The surface this binder covers is a largely hydrophobic patch, formed by one helix and neighbouring strands and bordered by polar loops. It belongs to an SDR family NAD(P)-dependent oxidoreductase from Bacillus. All the structures and binding effects here are inferred by computation, and none has been observed.

Here is the target: MKKAAVIGASSGIGRALAKQLSESGVTVGLAARREELLKKLQKELPNPSYIKKIDVADAERANILLKDLIDEMGQVNAVFICSGVGYTESELDRKKQTETIDVNVSGFVVCANLFLDHFVQNGRGHLVGISSIAALRGSGSAALYSASKAFVSNYVKGLRRKMKSTVLTSP

And here is the starting design, a 63-residue minibinder: METERERLVRDAIEIMLKEGESDESAIYFAIDVLAIVKDEAVTPEMREYVESIFREVKAERRR

This is the structural model for those sequences.
């Protein structure tokens, strides 16, 4: 039985992905800040699923809660990290700047490292970060967001090299 | 008739396009979803298969 975690499952890509995975026979673990949205999504899923209220911006708490989710699920075969936020330059203020870093950079690292450790213990696993490859430089719309996506892209490249040698097997 | 495999790829592409992601991101995402759900290796053949379905999806959206 395949099991996958979807971080940022309450809206956007993560929510739609969770539905598709469940419809395809995958048992999904749903993690996001808004538990009520996760419960609503869970009622729509055809397969059993797990819920955990997690704010990835709170790294210490997120680590604890993600470990709990994994323990409840057992062996997790894949993680999709979809929890990013994005603001245009005109929308940014100090809180949104901090949120972007805490979610897209720090929160990504916490999620990625935790699931990587789990995959090492299992001897296999897939980590998928949902990030745009296109940088919208010159458009002037989202420099901090674009930089955070570049961070994620480069970090995943480093993890992929490590994972190929120790953890991830392609079937 | 649309196979389960084709539907999986189409749905993944549509998720990304509906969220405003680039063509390239939609293709990579669909490859990952297919590989994970079907427990298959990512190969040039799989990539070409997904790209062919992507081209069909784009053509349908223009109509």
């Amino acid at each position: 039985m395949k099991k996958a975690a979807v971080i940022g499952a309450s809206s956007g890509i993560g929510r739609a992905l969770a539905k598709q995975l469940s419809e395809s026979g995958v048992t999904v673990g749903l993690a996001a800040r808004r538990e009520e949205l996760l419960k609503k999504l869970q009622k729509e899923l055809p397969n059993p699923s797990y819920i955990k209220k997690i704010d990835v911006a709170d790294a210490e708490r997120a680590n604890i809660l993600l470990k709990d989710l994994i323990d409840e699920m057992g062996q997790v075969n894949a993680v999709f990290i979809c929890s990013g936020v994005g603001y245009t330059e005109s929308e940014l203020d100090r809180k949104k700047q901090t949120e972007t870093i805490d979610v897209n950079v720090s929160g990504f690292v916490v999620c990625a490292n935790l699931f990587l450790d789990h995959f090492v213990q299992n001897g296999r696993g897939h980590l998928v970060g949902i990030s745009s490859i296109a940088a919208l430089r010159g458009s002037g719309s989202a420099a901090l967001y674009s930089a955070s996506k570049a961070f994620v892209s480069n970090y995943v490249k480093g993890l992929r090299r490590k994972m190929k040698s120790t953890v991830l097997t392609s079937p | 008739m649309e196979t389960e495999r084709e539907r999986l790829v189409r749905d993944a592409i549509e998720i990304m396009l509906k969220e405003g992601e680039s063509d390239e991101s939609a293709i990579y995402f669909a490859i990952d979803v297919l590989a994970i759900v079907k427990d298959e290796a990512v190969t040039p053949e799989m990539r070409e298969y997904v790209e062919s379905i992507f081209r069909e999806v784009k053509a349908e959206r223009r109509r």

Each mutant is made from the running best and compared with it. Substitutions are always in the binder, and the partners they touch are in the target.

We begin with Ile15 to Trp and Asp39 to Pro. Ile15, in helix 1, rests on target Ile13, Ala16 and Gln20, while Asp39, in a loop, forms a salt bridge with Arg124. As a result, much predicted affinity is lost. The bridge goes and the binder shifts, perhaps to accommodate the bulky tryptophan.

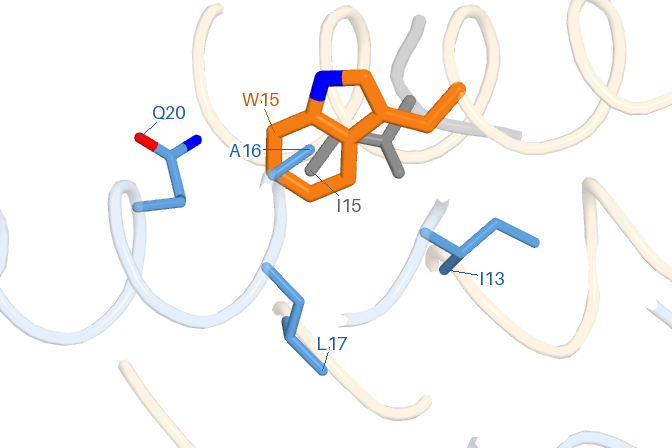
Ile15 to Trp by target Ile13, Ala16, Leu17 and Gln20, with the old side chain gray, the new orange and target residues blue. Dashes in these pictures mark polar contacts in a single prediction; a bond that most other predictions lack is treated as absent in the text.

Next come Leu8 to Glu, Glu24 to Phe and Lys38 to Arg. Leu8 lies against target Gln20, Lys38 grazes Lys2, and Glu24 has no steady partner. Put simply, this mutant is predicted to stick far less tightly. Glu8 keeps a backbone hydrogen bond to Gln20 but loses the packing, which hardly explains so large a drop.

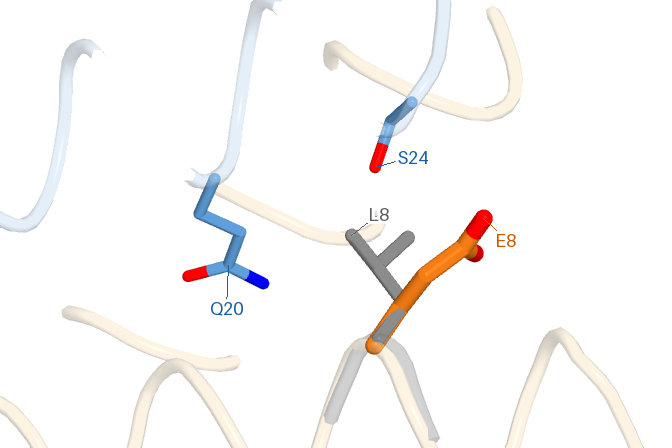
Leu8 to Glu near target Gln20 and Ser24.

Now take Ile15 to Val, Glu19 to Arg and Ala41 to Val. Glu19 joins Ile15 on the target helix, touching Gly12 and Ile13, while Ala41 has no stable contact. Predicted affinity afterwards: greatly reduced. Val15 reaches only Ala16, so it may be too short, and Arg19 reverses a charge while keeping the same partners.

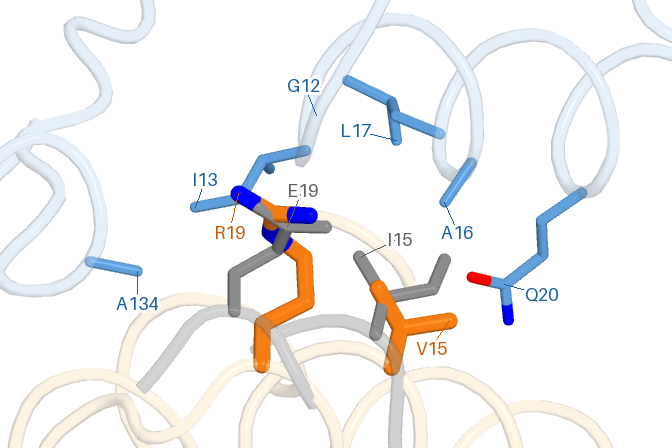
Ile15 to Val and Glu19 to Arg by target Gly12, Ile13, Ala16 and Gln20.

The binder is then changed by Ala12 to Ser, where alanine brushes target Gln20, and Glu19 to Ile, beside Gly12 and Ile13. What follows for modelled binding is severe impairment. Ser12 hydrogen-bonds to Gln20, but binder Ile15, Glu21 and Phe29 all leave Ile13, probably uncovering a useful hydrophobic surface.

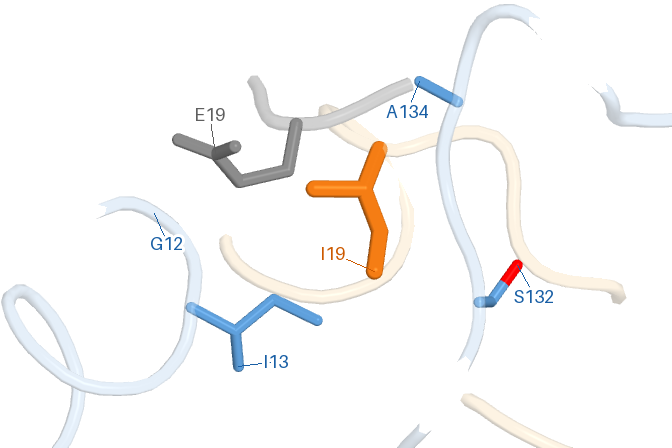
Glu19 to Ile near target Gly12 and Ile13.

Consider Ala35 to Met, at a helix 2 position with no steady contact, and Asp39 to Asn, opposite target Arg124. Predicted target binding is sharply diminished. Met35 reaches His126 and Val167, but neutral asparagine cannot form the salt bridge, a plausible cost.

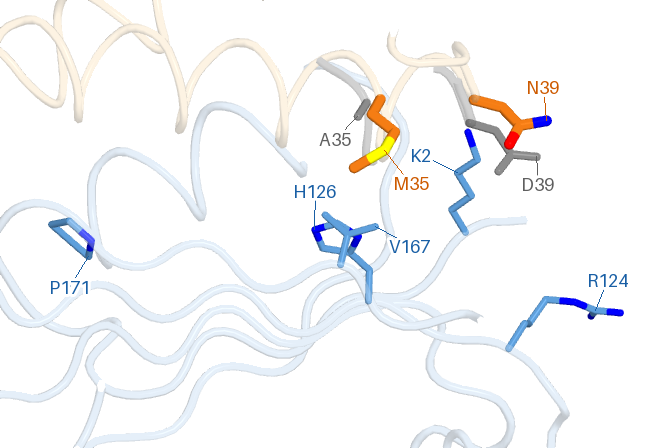
Asp39 to Asn and Ala35 to Met by target Arg124, His126 and Val167.

We turn to Glu21 to Asp and Phe29 to His. Glu21, in a loop, touches target Ile13, and Phe29, in helix 2, sits among Ile13, Leu17 and Ile130. The computed effect: probable heavy impairment. Asp21 makes only glancing contact and His29 retains just Ile130. A smaller, polar ring likely suits this greasy site poorly.

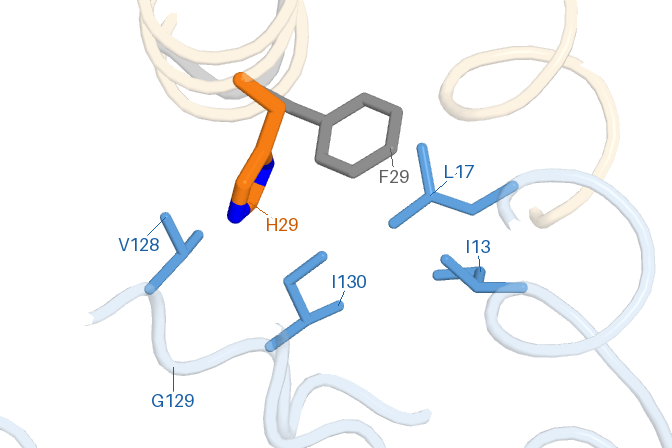
Phe29 to His among target Ile13, Leu17 and Ile130.

Next are Ile36 to Val and Val42 to Tyr. Ile36, in helix 2, rests on target Ala78, Phe80 and His126, while Val42, in a loop, has no regular partner. As a result, predicted affinity is gained, and both substitutions enter the running best. Val36 keeps the same partners with less bulk and Tyr42 reaches Leu168; either could help. In this model, binder Glu21 also hydrogen-bonds to Ser132 and the backbone of Ile133 and Ala134.

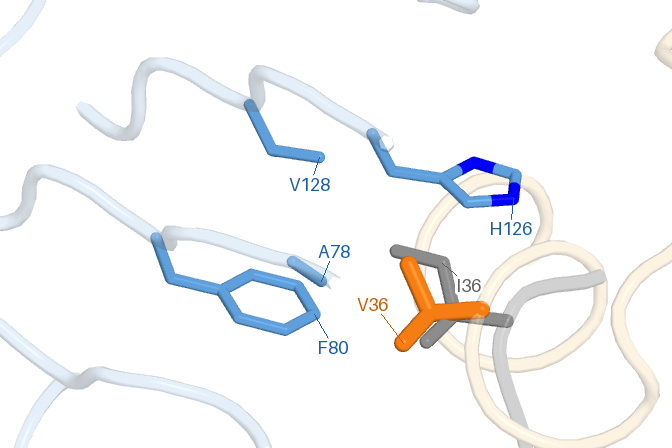
Ile36 to Val by target Ala78, Phe80 and His126.

Now we have Asp32 to Asn, Ala35 to Met and Ile53 to Val. Asp32 touches target Val128, Ala35 now grazes His126, and Ile53, in helix 3, has no lasting contact. This mutant is expected to stick about as before, and the running best stays. Asn32 hydrogen-bonds to His126 and Thr169, Met35 meets His126, and Asp39 trades Arg124 for Lys2. Tyr42 leaves Leu168, so gains and losses may cancel.

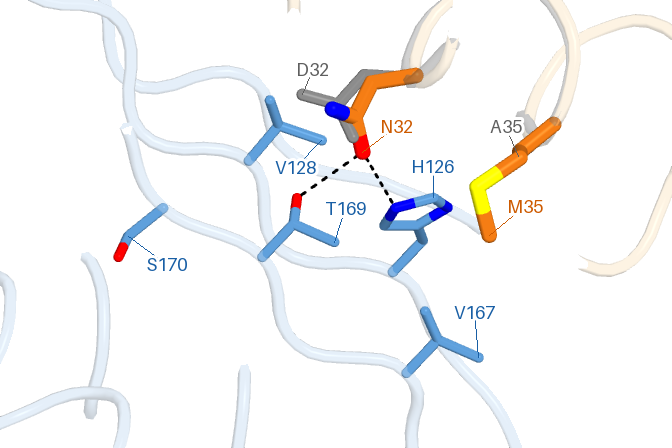
Asp32 to Asn and Ala35 to Met by target His126, Val128 and Thr169.

Take Ile15 to Gln, over target Ala16 and Gln20, and Glu21 to Lys, at the Ser132 loop. Predicted affinity afterwards: much reduced. Gln15 touches only Ala16, and Lys21 loses the hydrogen bonds, as we might expect when a cation faces backbone NH groups.

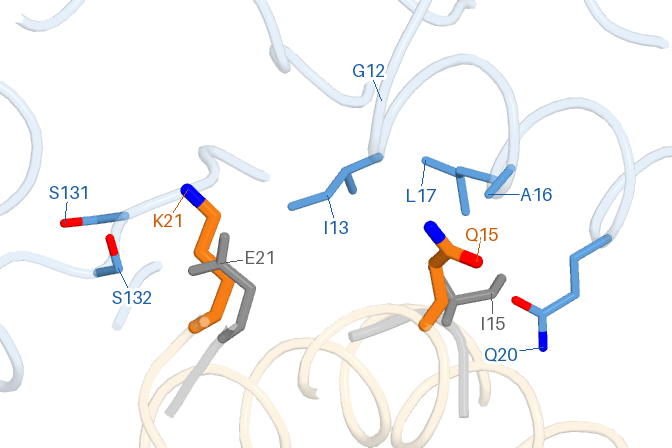
Glu21 to Lys and Ile15 to Gln near target Ile13, Ala16, Gln20 and Ser132.

The binder is next changed by Leu8 to Phe, Phe29 to Leu and Asp39 to Asn, at target Gln20, the Ile13 cluster and Arg124 respectively. What follows for computed binding is major impairment. Phe8 finds Ser24, but the salt bridge disappears and Leu29 holds only Ile130, suggesting that hydrophobicity alone cannot replace phenylalanine's shape.

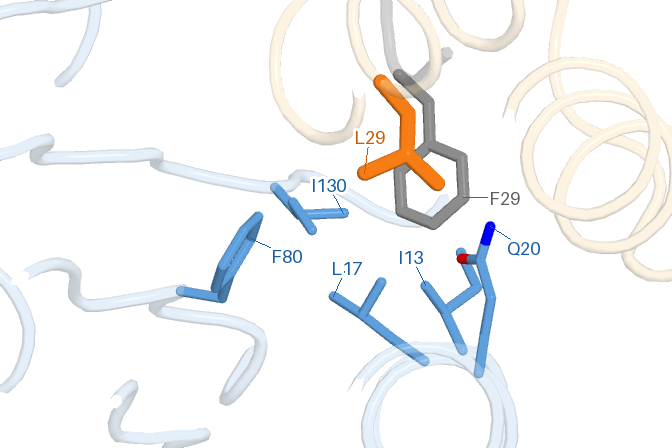
Phe29 to Leu among target Ile13, Leu17 and Ile130.

Consider Glu21 to Pro, Asp32 to Gln and Tyr42 to Trp, where the old residues meet the target's Ser132 loop, Val128 and Leu168 respectively. Predicted binding is diminished. Gln32 picks up Leu168 as Trp42 loses it. Pro21 touches Ser131 and bonds through its backbone to Arg137, which may not repay the glutamate's lost contacts.

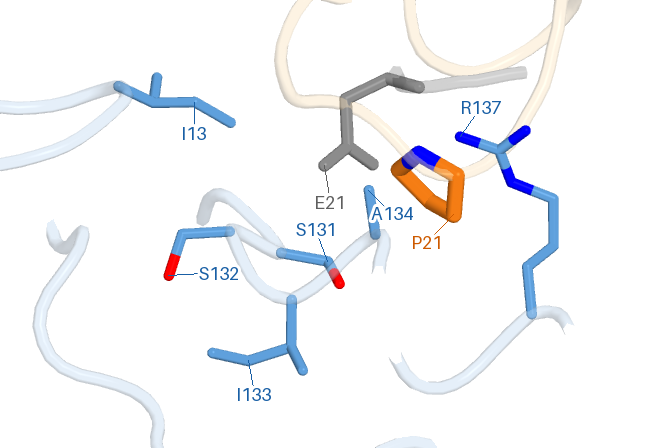
Glu21 to Pro near target Ser131, Ser132 and Arg137.

Then come Val36 to Ile, over target Ala78, Phe80 and His126, and Tyr42 to Glu, beside Leu168. The modelled effect: probable impairment. Glu42 finds no steady partner, while Ile36 has the same neighbours as valine. The extra bulk or the lost tyrosine could be responsible.

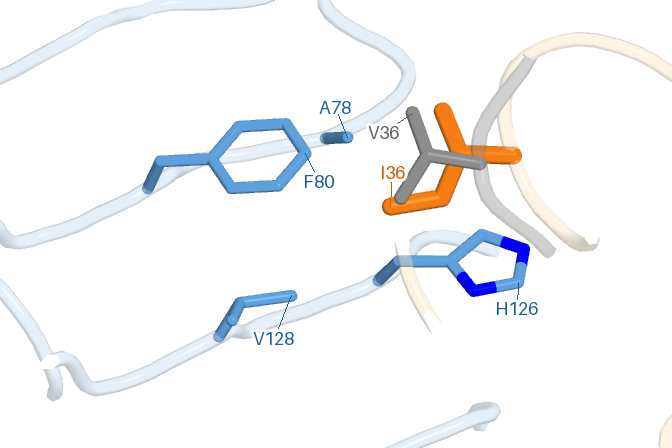
Val36 to Ile by target Ala78, Phe80 and His126.

Now try Asp11 to Ala, Asp32 to Glu and Val36 to Thr. Asp11 skims target Gln20, and the other two lie on the strands, at Val128 and Phe80. As a result, predicted affinity is lost. Ala11 rests on Gln20 and Glu32 bonds to His126, but Thr36 leaves that histidine and Glu21 loses its hydrogen bonds. A hydroxyl may also be unwelcome against Phe80.

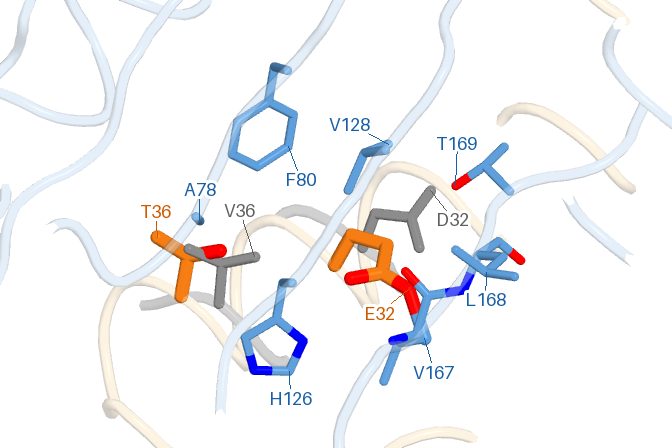
Val36 to Thr and Asp32 to Glu by target Ala78, Phe80, His126 and Val128.

Next are Glu21 to Gln, Lys38 to Asn and Tyr42 to Thr. The originals respectively bond to the target's Ser132 loop, graze Lys2 and touch Leu168. This mutant is predicted to stick about as tightly as the running best, which stays. Gln21 keeps only Ile13 and the other two have no steady contact. Binder Ile15 regains Ile13 and Glu40 bonds through its backbone to His126, perhaps compensating. So neither the glutamate's bonds nor the tyrosine seems indispensable.

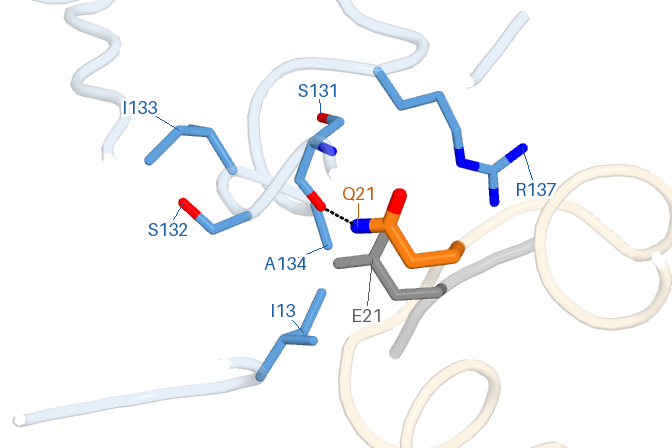
Glu21 to Gln near target Ile13, Ser132, Ile133 and Ala134.

Take Glu21 to Asp, at the target's Ser132 loop, with Phe29 to Tyr, among Ile13, Leu17 and Ile130. Expected affinity afterwards: drastically reduced. The model cannot place the binder reliably, so we have no contacts to read. Burying a hydroxyl among hydrophobic residues is one possible cause.

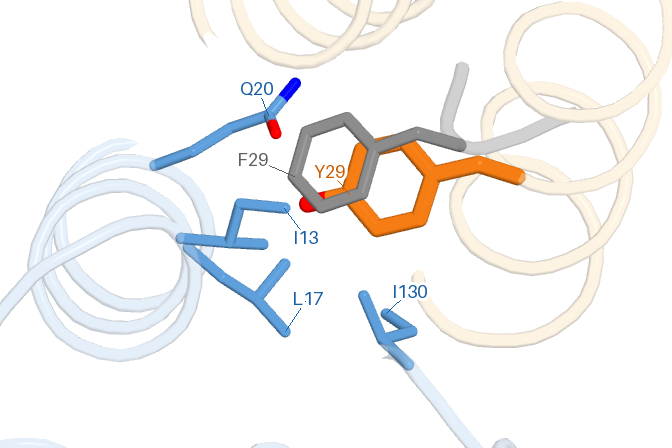
Phe29 to Tyr with target Ile13, Leu17 and Ile130.

The binder is now changed by Asp11 to Glu and Ala12 to Phe, both skirting target Gln20, and Ala35 to Leu, skirting His126. What follows is a large predicted impairment. Glu11 bonds to Gln20 and Phe12 presses against Ala16, Leu17 and Gln20, but the binder shifts and loses other helix 1 contacts. The ring probably acts as a wedge.

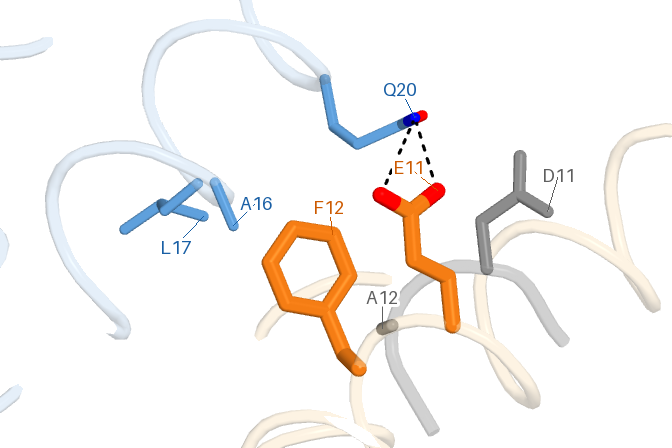
Ala12 to Phe and Asp11 to Glu by target Ala16, Leu17 and Gln20.

Consider Leu8 to Ile, Ala35 to Met and Val37 to Ile. Leu8 lies on target Gln20, Ala35 grazes His126, and Val37 touches Ser24. Predicted binding is enhanced, and all three substitutions are carried forward. Ile8 keeps the backbone bond to Gln20. Met35 spreads across His126, Leu168, Thr169 and Ser170, while Ile37 adds Leu21 and a backbone bond to Lys2. Wider coverage is the likely reason, although methionine brought no net gain in its earlier combinations.

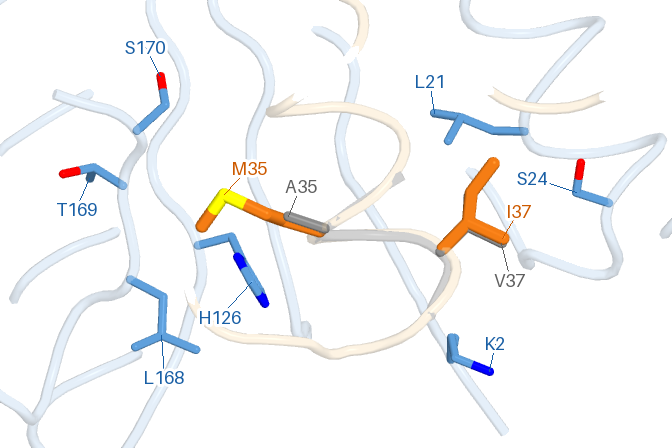
Val37 to Ile and Ala35 to Met by target Lys2, Leu21, Ser24, His126 and Leu168 to Ser170.

That mutant is the overall best, with a confidently modelled interface and far stronger predicted binding than the start. It carries Ile8, Met35, Val36, Ile37 and Tyr42, which now rests on target Pro171.

Its sequence is: METERERIVRDAIEIMLKEGESDESAIYFAIDVLMVIKDEAYTPEMREYVESIFREVKAERRR

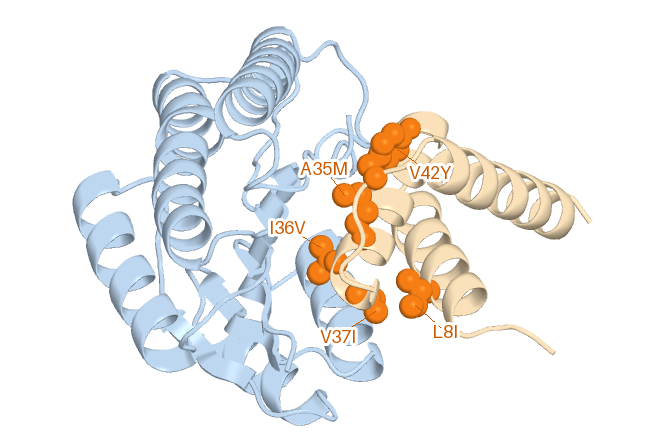
The final complex, with the target pale blue, the binder pale orange and side chains that differ from the start as orange spheres.

So what does this target want? Every mutant combines substitutions, so each preference is an inference. The predictions favor a hydrophobic centre, with binder Phe29 among target Ile13, Leu17 and Ile130, Ile15 along the target helix, and a compact, nonpolar Val36 over Ala78 and Phe80. Beside these, they favor longer hydrophobic side chains at binder positions 35 and 37, reaching target His126 and Leu21.

At the rim, they favor binder Asp39 near target Arg124, Glu19 by Gly12, and glutamate or perhaps glutamine at 21, while binder positions 32 and 42 look more forgiving. They argue against bulky rings at binder positions 12 and 15, replacing Phe29, removing the charge at 39, and putting positive charges at 19 or 21.